# Designing a minibinder for a LuxR family regulator

The target is a LuxR family transcriptional regulator from the Pseudomonas syringae group.

Target sequence: MLRDNGTLPGSTPPSPVIQAAVLLTVKERQVLEWVAAGKTAWEIARIQECTEATVHFHTCNIRRKFDVHSLSAALVMAIRQGVISMR

Starting binder sequence: SNESKELEKLLEKLVEIVENSDDFTEEAKKSIVSIYDYMKSYEGSPEKRDKNVYQILDDFKKQDPEDFKLLMRKLLQ

Backbone model:
């Protein structure tokens, strides 16, 4: 009794998945998560025990890494890409 | 001013240290390079720029004290 040739049903070669995922530092991800929670730069500075200058430094880096002009746009992209959790 | 030039030289040296040393994580290297890039791309007055950079460096010292100590050790060598 013969089967068809050796091609497995439903088997495909693994596709290489090359994702240009944005890599945020730990501090950048934490700051962006607080932004998602609706915190102001002042509140984030108090939470993170740093200055607003450092918070703005992190948000500047985040916008640059996502290549966007607003923090709101960066947040949307980070959520879509799974870089941050809405938990 | 002379103080602004000294701050820029310090940041350039810190970048050189992290880029030439295997003792730093990639995250630490990116952090230091990002501080230098922030200073170079700042579009306000040099006085406000330098104040912000000093605050960012002081926060780095508080939040990443082991990386800061390692940087200082290498800077003095």
């Amino acid at each position: 009794m013969l089967r068809d040739n050796g091609t497995l049903p439903g088997s495909t070669p693994p596709s290489p998945v090359i994702q240009a995922a944005v890599l945020l530092t730990v501090k950048e991800r934490q700051v962006l998560e607080w932004v998602a929670a609706g915190k102001t730069a002042w509140e984030i500075a108090r939470i993170q025990e740093c200055t607003e200058a450092t918070v703005h430094f992190h948000t500047c880096n985040i916008r640059r890494k996502f290549d966007v002009h607003s923090l709101s746009a960066a947040l949307v992209m980070a959520i879509r890409q799974g870089v941050i959790s809405m938990r | 001013s002379n103080e602004s030039k000294e701050l820029e030289k310090l940041l350039e040296k810190l970048v050189e240290i992290v880029e030439n040393s295997d003792d730093f994580t990639e995250e630490a290297k990116k952090s230091i390079v990002s501080i230098y890039d922030y200073m170079k791309s700042y579009e306000g007055s040099p006085e406000k720029r330098d104040k912000n950079v000093y605050q960012i460096l002081d926060d780095f010292k508080k939040q990443d004290p082991e990386d800061f100590k390692l940087l200082m050790r290498k800077l003095l060598q």

Every structure here is a computer model, and every effect on binding is predicted by scoring those modelled interfaces, not measured.

## Along the binder's second and third helices

What does Q63→Y do, placing an aromatic ring in helix 3 of a binder that has no reliably modelled position on the target, and so no contacts to read? It scores below the starting design, which remains the incumbent, the best design so far and the base for the next step. The variant has no dependable placement either, so contacts cannot explain the drop.

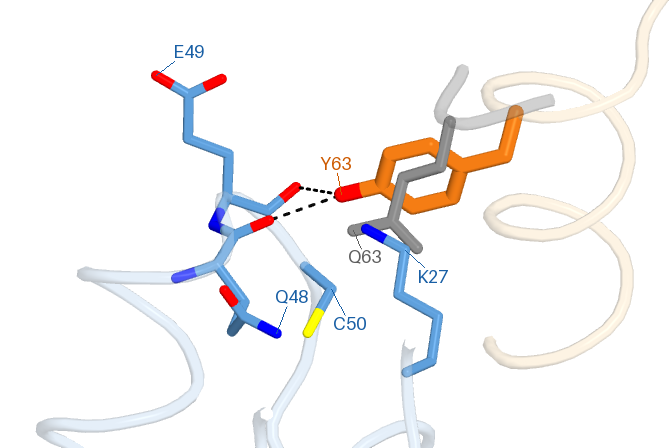
Binder mutation Q63→Y, with the old side chain in gray, the new one in orange, and target residues K27, Q48, E49 and C50 in blue. Here and below, any dashes link polar atoms that lie close in one sampled model; the description keeps to bonds found in a majority of the models.

How does Q55→V fare, exchanging another helix 3 glutamine, also without known partners, for a small hydrophobic residue? It is predicted to weaken binding and is dropped. The binder's placement is still uncertain. Valine generally suits a helix less well than glutamine does, which may contribute.

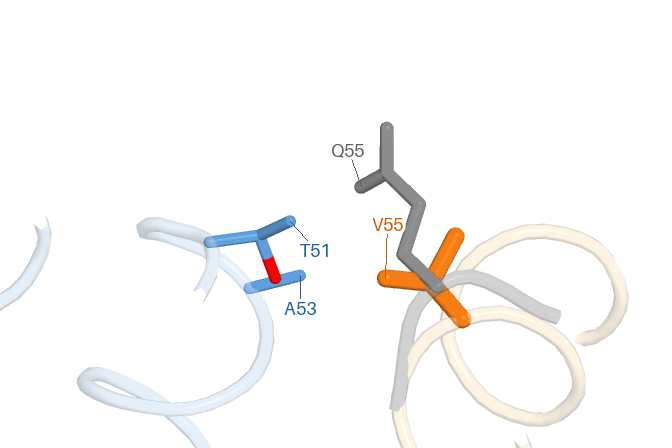
Binder mutation Q55→V, shown with target residues T51 and A53.

What follows from S34→G, which removes the side chain of a helix 2 serine whose contacts are likewise unknown? The variant scores above the start and becomes the incumbent. The binder now takes a defined position, with G34 just grazing the target's F57 and N61. Glycine usually costs helix stability, so a plausible inference is that it compensates by letting this helix lie closer to the target.

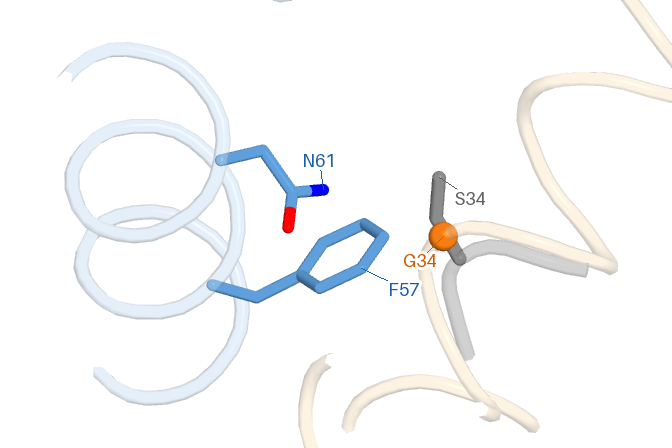
Binder mutation S34→G, shown with target residues F57 and N61.

Binder E27, in helix 2, rests against the target's T25 and V26 and hydrogen bonds to the backbone of V26. What happens when E27→D shortens it by one carbon? The design is predicted to bind far more tightly, and D27 is carried forward. Aspartate keeps the same partners, so the contacts alone do not account for the gain. Its shorter, less flexible side chain may hold the carboxylate against the backbone while giving up less freedom of motion.

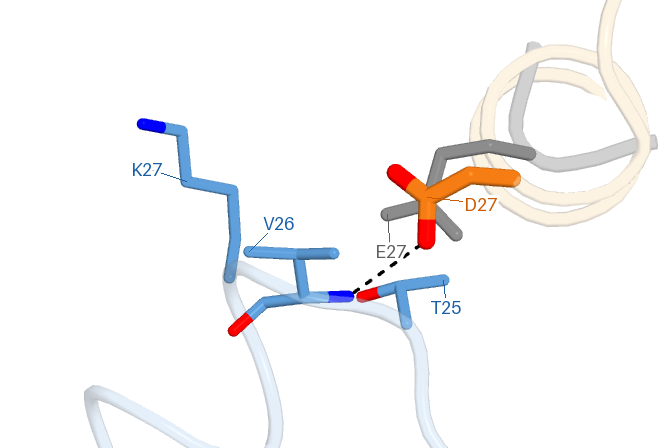
Binder mutation E27→D beside target residues T25, V26 and K27.

## The binder's loops and adjoining helices

Neither the binder's D23, in a loop, nor its V33, in helix 2, touches the target consistently. What comes of making D23→G and V33→I together? The pair scores below the incumbent and is discarded. Neither new residue finds a lasting partner, although binder K30 now meets target T25 and binder I56 meets target A53. The cost may lie within the binder's own fold, and it cannot be assigned to either mutation alone.

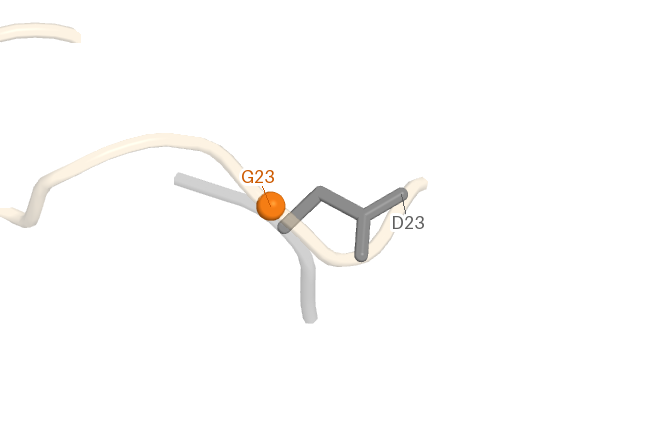
Binder mutation D23→G, with no target residue near enough to be drawn.

Binder Q63 now lies against the target's K27 and hydrogen bonds to the backbone of its Q48. How does Q63→D fare, bringing a negative charge next to that lysine? It is predicted to be severely damaging, so glutamine stays. D63 still touches target K27 and forms a salt bridge with it, but the backbone bond is gone, as is a hydrogen bond from binder S41 to target R64. Aspartate may be too short to fit this site without shifting the interface, however well the charges match.

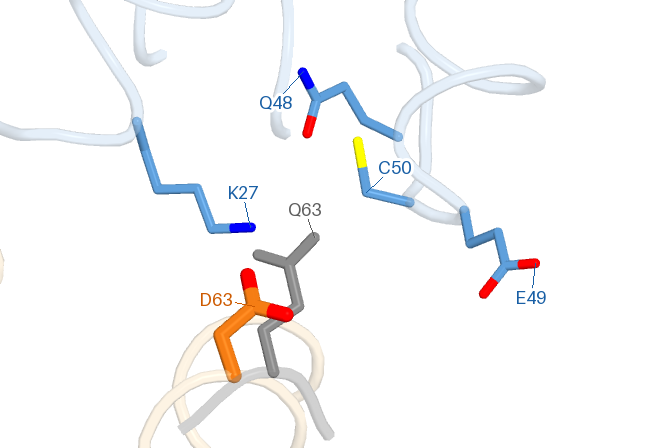
Binder mutation Q63→D among target residues K27, Q48, E49 and C50.

Binder I35, in helix 2, leans on the target's F57, while binder R73, in helix 4, has no regular partner on the target. What is the effect of I35→M together with R73→K? The combination is predicted to strengthen binding, and both mutations join the incumbent. M35 stays against F57, and K73 makes no lasting contact. Elsewhere, binder K30 and I56 pick up target T25 and A53 respectively, and binder S41 loses its hydrogen bond to target R64. Flexible methionine might settle better on the ring, but neither mutation is tested alone, and the same added contacts appeared in the lower-scoring D23→G and V33→I design.

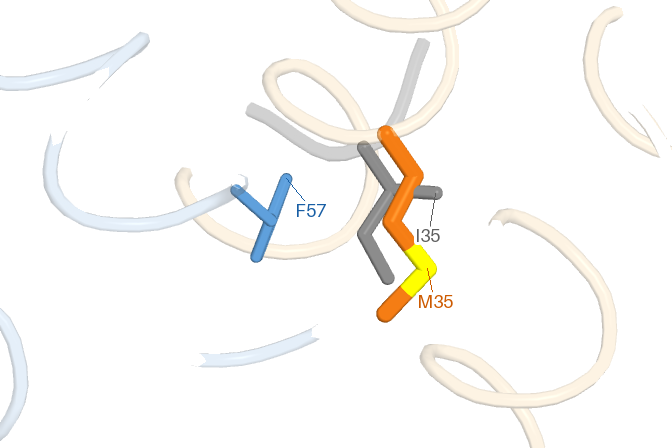
Binder mutation I35→M next to target residue F57.

In the loop after helix 3, binder D64 forms a salt bridge with the target's K27. What does D64→Y make of that contact? The variant scores far below the incumbent and is set aside. Tyrosine only brushes the lysine, and neighbouring binder Q63 loses its hydrogen bond to the backbone of target Q48. The likely trouble is the removal of negative charge near K27, the bulk of the ring, or both.

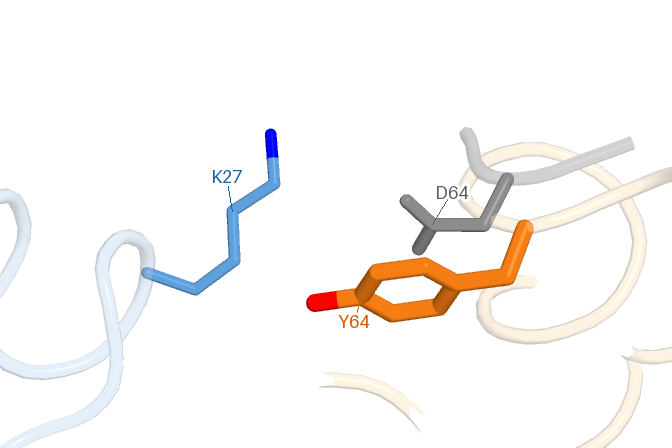
Binder mutation D64→Y next to target residue K27.

## The target's T25 region and its C50 to T54 stretch

Binder D27 sits against the target's T25 and hydrogen bonds to the backbone of its V26. What happens with D27→T, which keeps the side chain small and polar? It is predicted to bind far more weakly, and aspartate is retained. The binder can no longer be placed with confidence. A backbone amide is a good partner for a carboxylate, and a neutral hydroxyl on a branched side chain seems a poor substitute.

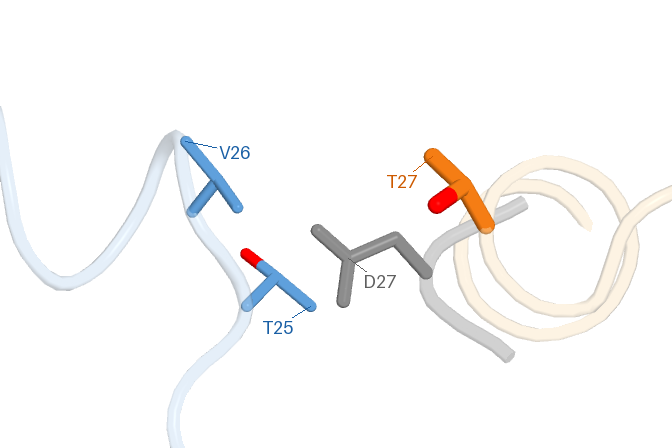
Binder mutation D27→T, shown with target residues T25 and V26.

And what of D27→G, which clears away the side chain facing target T25 and V26, much as glycine did at binder position 34? This step scores far below the incumbent and is not kept. Again the model gives no trustworthy arrangement of the two proteins. Extra room apparently cannot replace the hydrogen bond, and glycine may also loosen the helix.

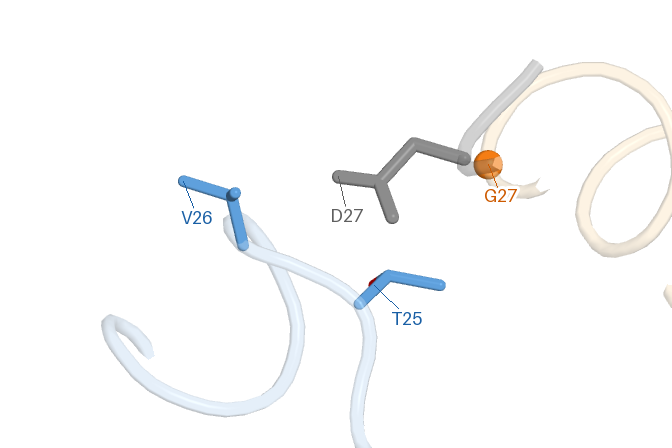
Binder mutation D27→G, shown with target residues T25 and V26.

One turn along helix 2, binder K30 touches the target's V22 and T25 and hydrogen bonds to the backbone of V22. Where does K30→Q leave the design? The mutation is predicted to be advantageous and enters the incumbent. Q30 lets go of V22, stays against T25 and gains a hydrogen bond to target K65. A neutral amide can accept a bond from that lysine, whereas another lysine would tend to repel it, which probably explains the preference.

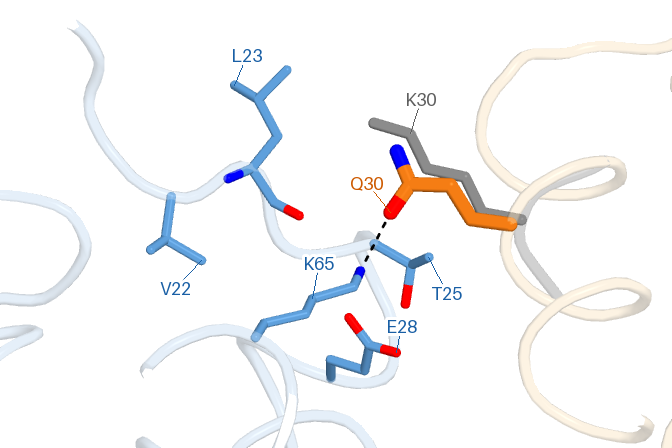
Binder mutation K30→Q among target residues V22, L23, T25, E28 and K65.

In helix 3, binder D59 nestles against the target's C50 and T54, hydrogen bonding to the backbone of T51 and the side chains of T51 and T54. What results when D59→A is combined with D27→V, at the binder aspartate that engages target T25 and V26? The pair is predicted to weaken binding greatly, and both aspartates stay. No reliable placement survives. Neither new side chain can form hydrogen bonds, a likely cause, though this step cannot divide the loss between them.

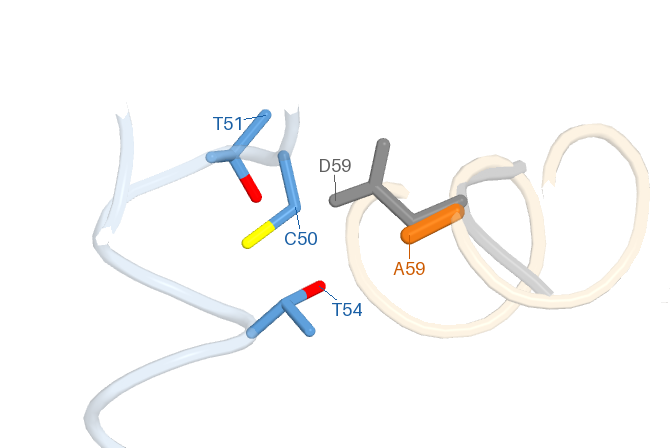
Binder mutation D59→A, with the variant laid onto the earlier design's pose, beside target residues C50, T51 and T54.

How does a long, flexible side chain compare when D27→M replaces the binder aspartate that touches target T25 and bonds to the V26 backbone? It scores far below the incumbent, which is unchanged. Methionine makes only glancing contact with the target's V26 and K27, and the hydrogen bond disappears. Together, the variants at this position suggest a need for a carboxylate, preferably on a short side chain.

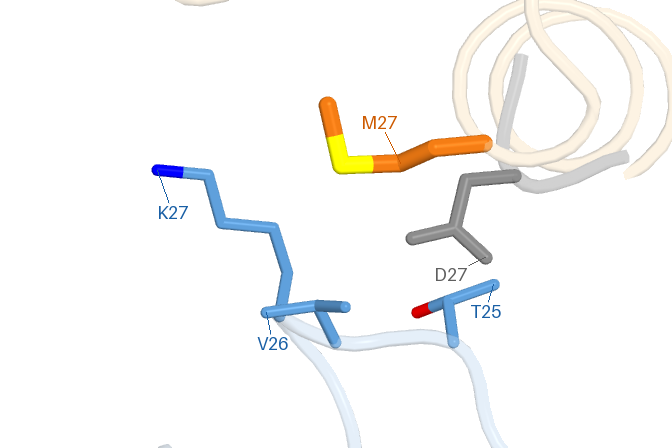
Binder mutation D27→M beside target residues T25, V26 and K27.

Binder Q30 contacts the target's T25 and hydrogen bonds to its K65. What does the hydrophobic exchange Q30→I bring? The design is predicted to bind more weakly, so Q30 remains. Isoleucine lies against target L23 and T25 but cannot bond to K65. Since both lysine and isoleucine lack that bond and score below glutamine, it seems to be worth more than their alternative contacts.

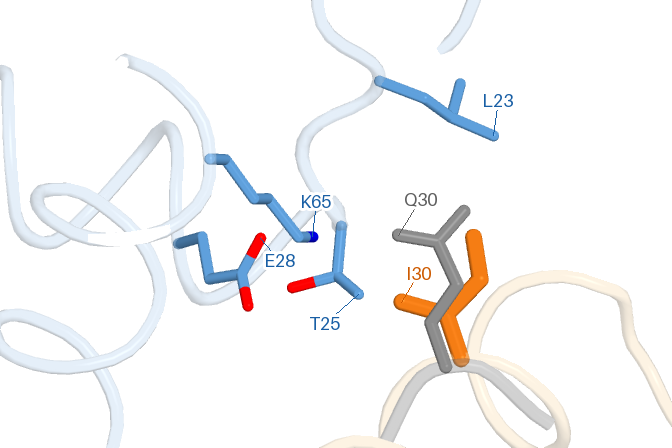
Binder mutation Q30→I among target residues L23, T25, E28 and K65.

## Facing the target's R64, T54, K27 and F57

Binder S41, in helix 2, now only skims the target's C60 and R64. What happens when S41→D puts an acid beside that arginine? The mutation is predicted to be tolerated, scoring about level with the incumbent, and is not adopted. D41 forms a salt bridge with R64. The attraction may be offset by the cost of stripping water from the charged groups.

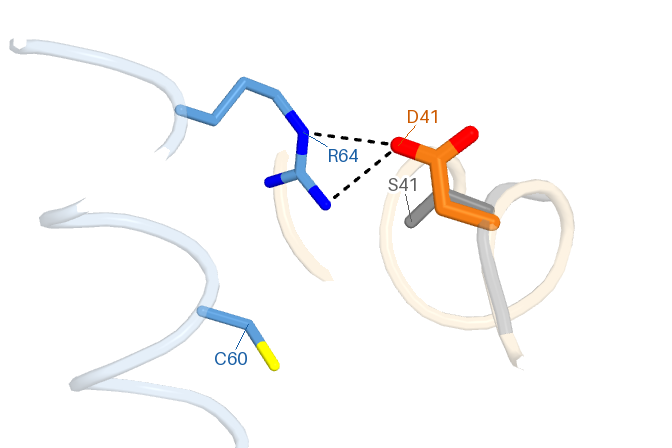
Binder mutation S41→D beside target residues C60 and R64.

What about D59→E, which keeps the charge but lengthens the binder side chain that touches target C50 and hydrogen bonds to T51 and T54? It is predicted to be highly damaging, and D59 is kept. Glutamate still touches C50 and T54 but makes none of those hydrogen bonds. Binder Q55 and I56 also lose contact with target A53, and binder Q63 loses its bond to the backbone of target Q48. The extra carbon probably overshoots the threonines and nudges helix 3 out of place.

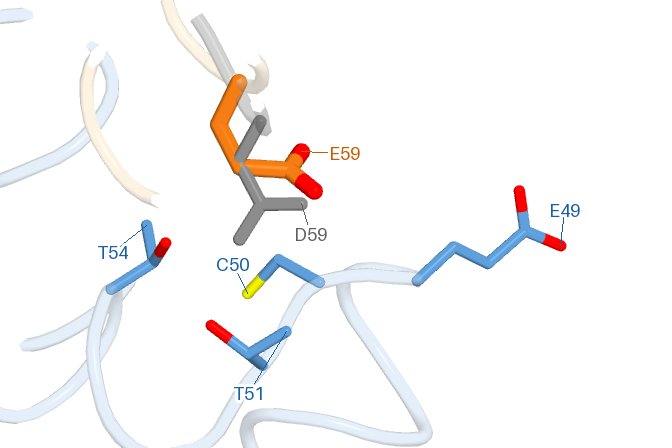
Binder mutation D59→E among target residues E49, C50, T51 and T54.

Binder Q63 still rests on the target's K27 and bonds to the backbone of its Q48. How does Q63→E fare, adding charge at the same length? It scores about the same as the incumbent, which keeps glutamine. E63 stays against K27 without the backbone bond, and binder D64 loses its salt bridge to that lysine. Neither link therefore looks essential here, though the new acid may partly compensate. The contrast with aspartate suggests that length matters more than charge at this position.

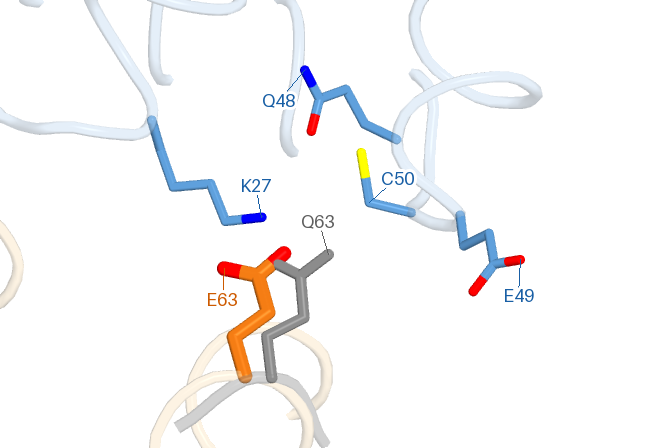
Binder mutation Q63→E among target residues K27, Q48, E49 and C50.

Binder M35 lies against the ring of the target's F57. What changes when M35→V makes it shorter and branched? Predicted binding is essentially unchanged, and methionine stays. Valine reaches F57 too, as isoleucine did, so this contact appears to accept several hydrophobic shapes. That is further reason not to credit methionine alone for the gain it shared with R73→K.

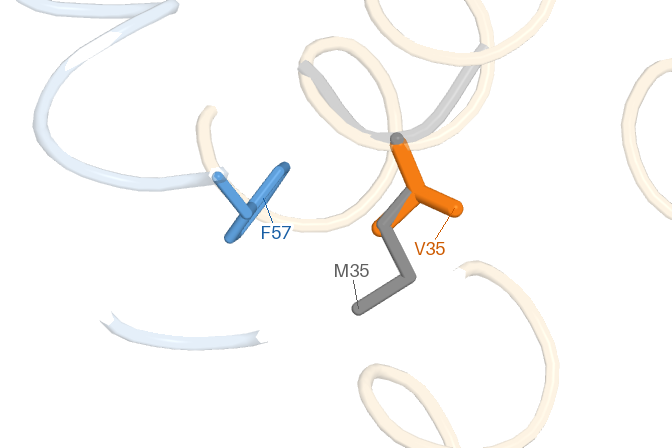
Binder mutation M35→V next to target residue F57.

## The interface as a whole

The best design carries E27→D, K30→Q, S34→G, I35→M and R73→K. It scores far above the start, and its interface is modelled with confidence.

Final binder sequence: SNESKELEKLLEKLVEIVENSDDFTEDAKQSIVGMYDYMKSYEGSPEKRDKNVYQILDDFKKQDPEDFKLLMKKLLQ

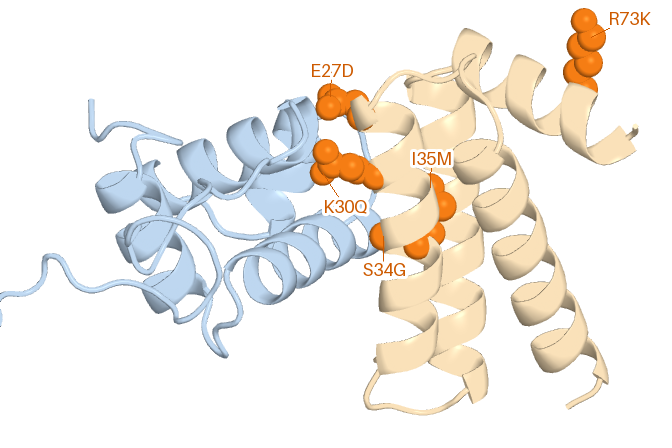
The whole final complex, with the target in pale blue, the binder in pale orange, and side chains that differ from the start as orange spheres.

The predictions favor a binder anchored by short acidic side chains: D27 at the backbone of target V26, and D59 at target T51 and T54. They also favor a neutral hydrogen bond acceptor at binder position 30, facing target K65, and glycine at position 34, near target F57 and N61. Beside target K27, they prefer a side chain of glutamine's length at binder position 63 and aspartate over tyrosine at 64.

Target F57 is covered by a hydrophobic residue at binder position 35, where methionine and valine score alike, along with binder Y38 and I56. Binder N52, Q55 and I56 meet target A53, while binder Y38 also touches target C60 and binder D37 lies against target R64. Positions 37, 38, 52 and 56 are never mutated, so their importance is untested.

The predictions argue against lengthening either anchoring aspartate, removing the carboxylate at binder position 27, shortening position 63 to aspartate, or trading the hydrogen bond at 30 for hydrophobic contact. Nor do they reward a salt bridge for its own sake: a new one leaves predicted binding level at position 41 and accompanies a large loss at 63. On this surface, they favor polar side chains whose reach matches their partners.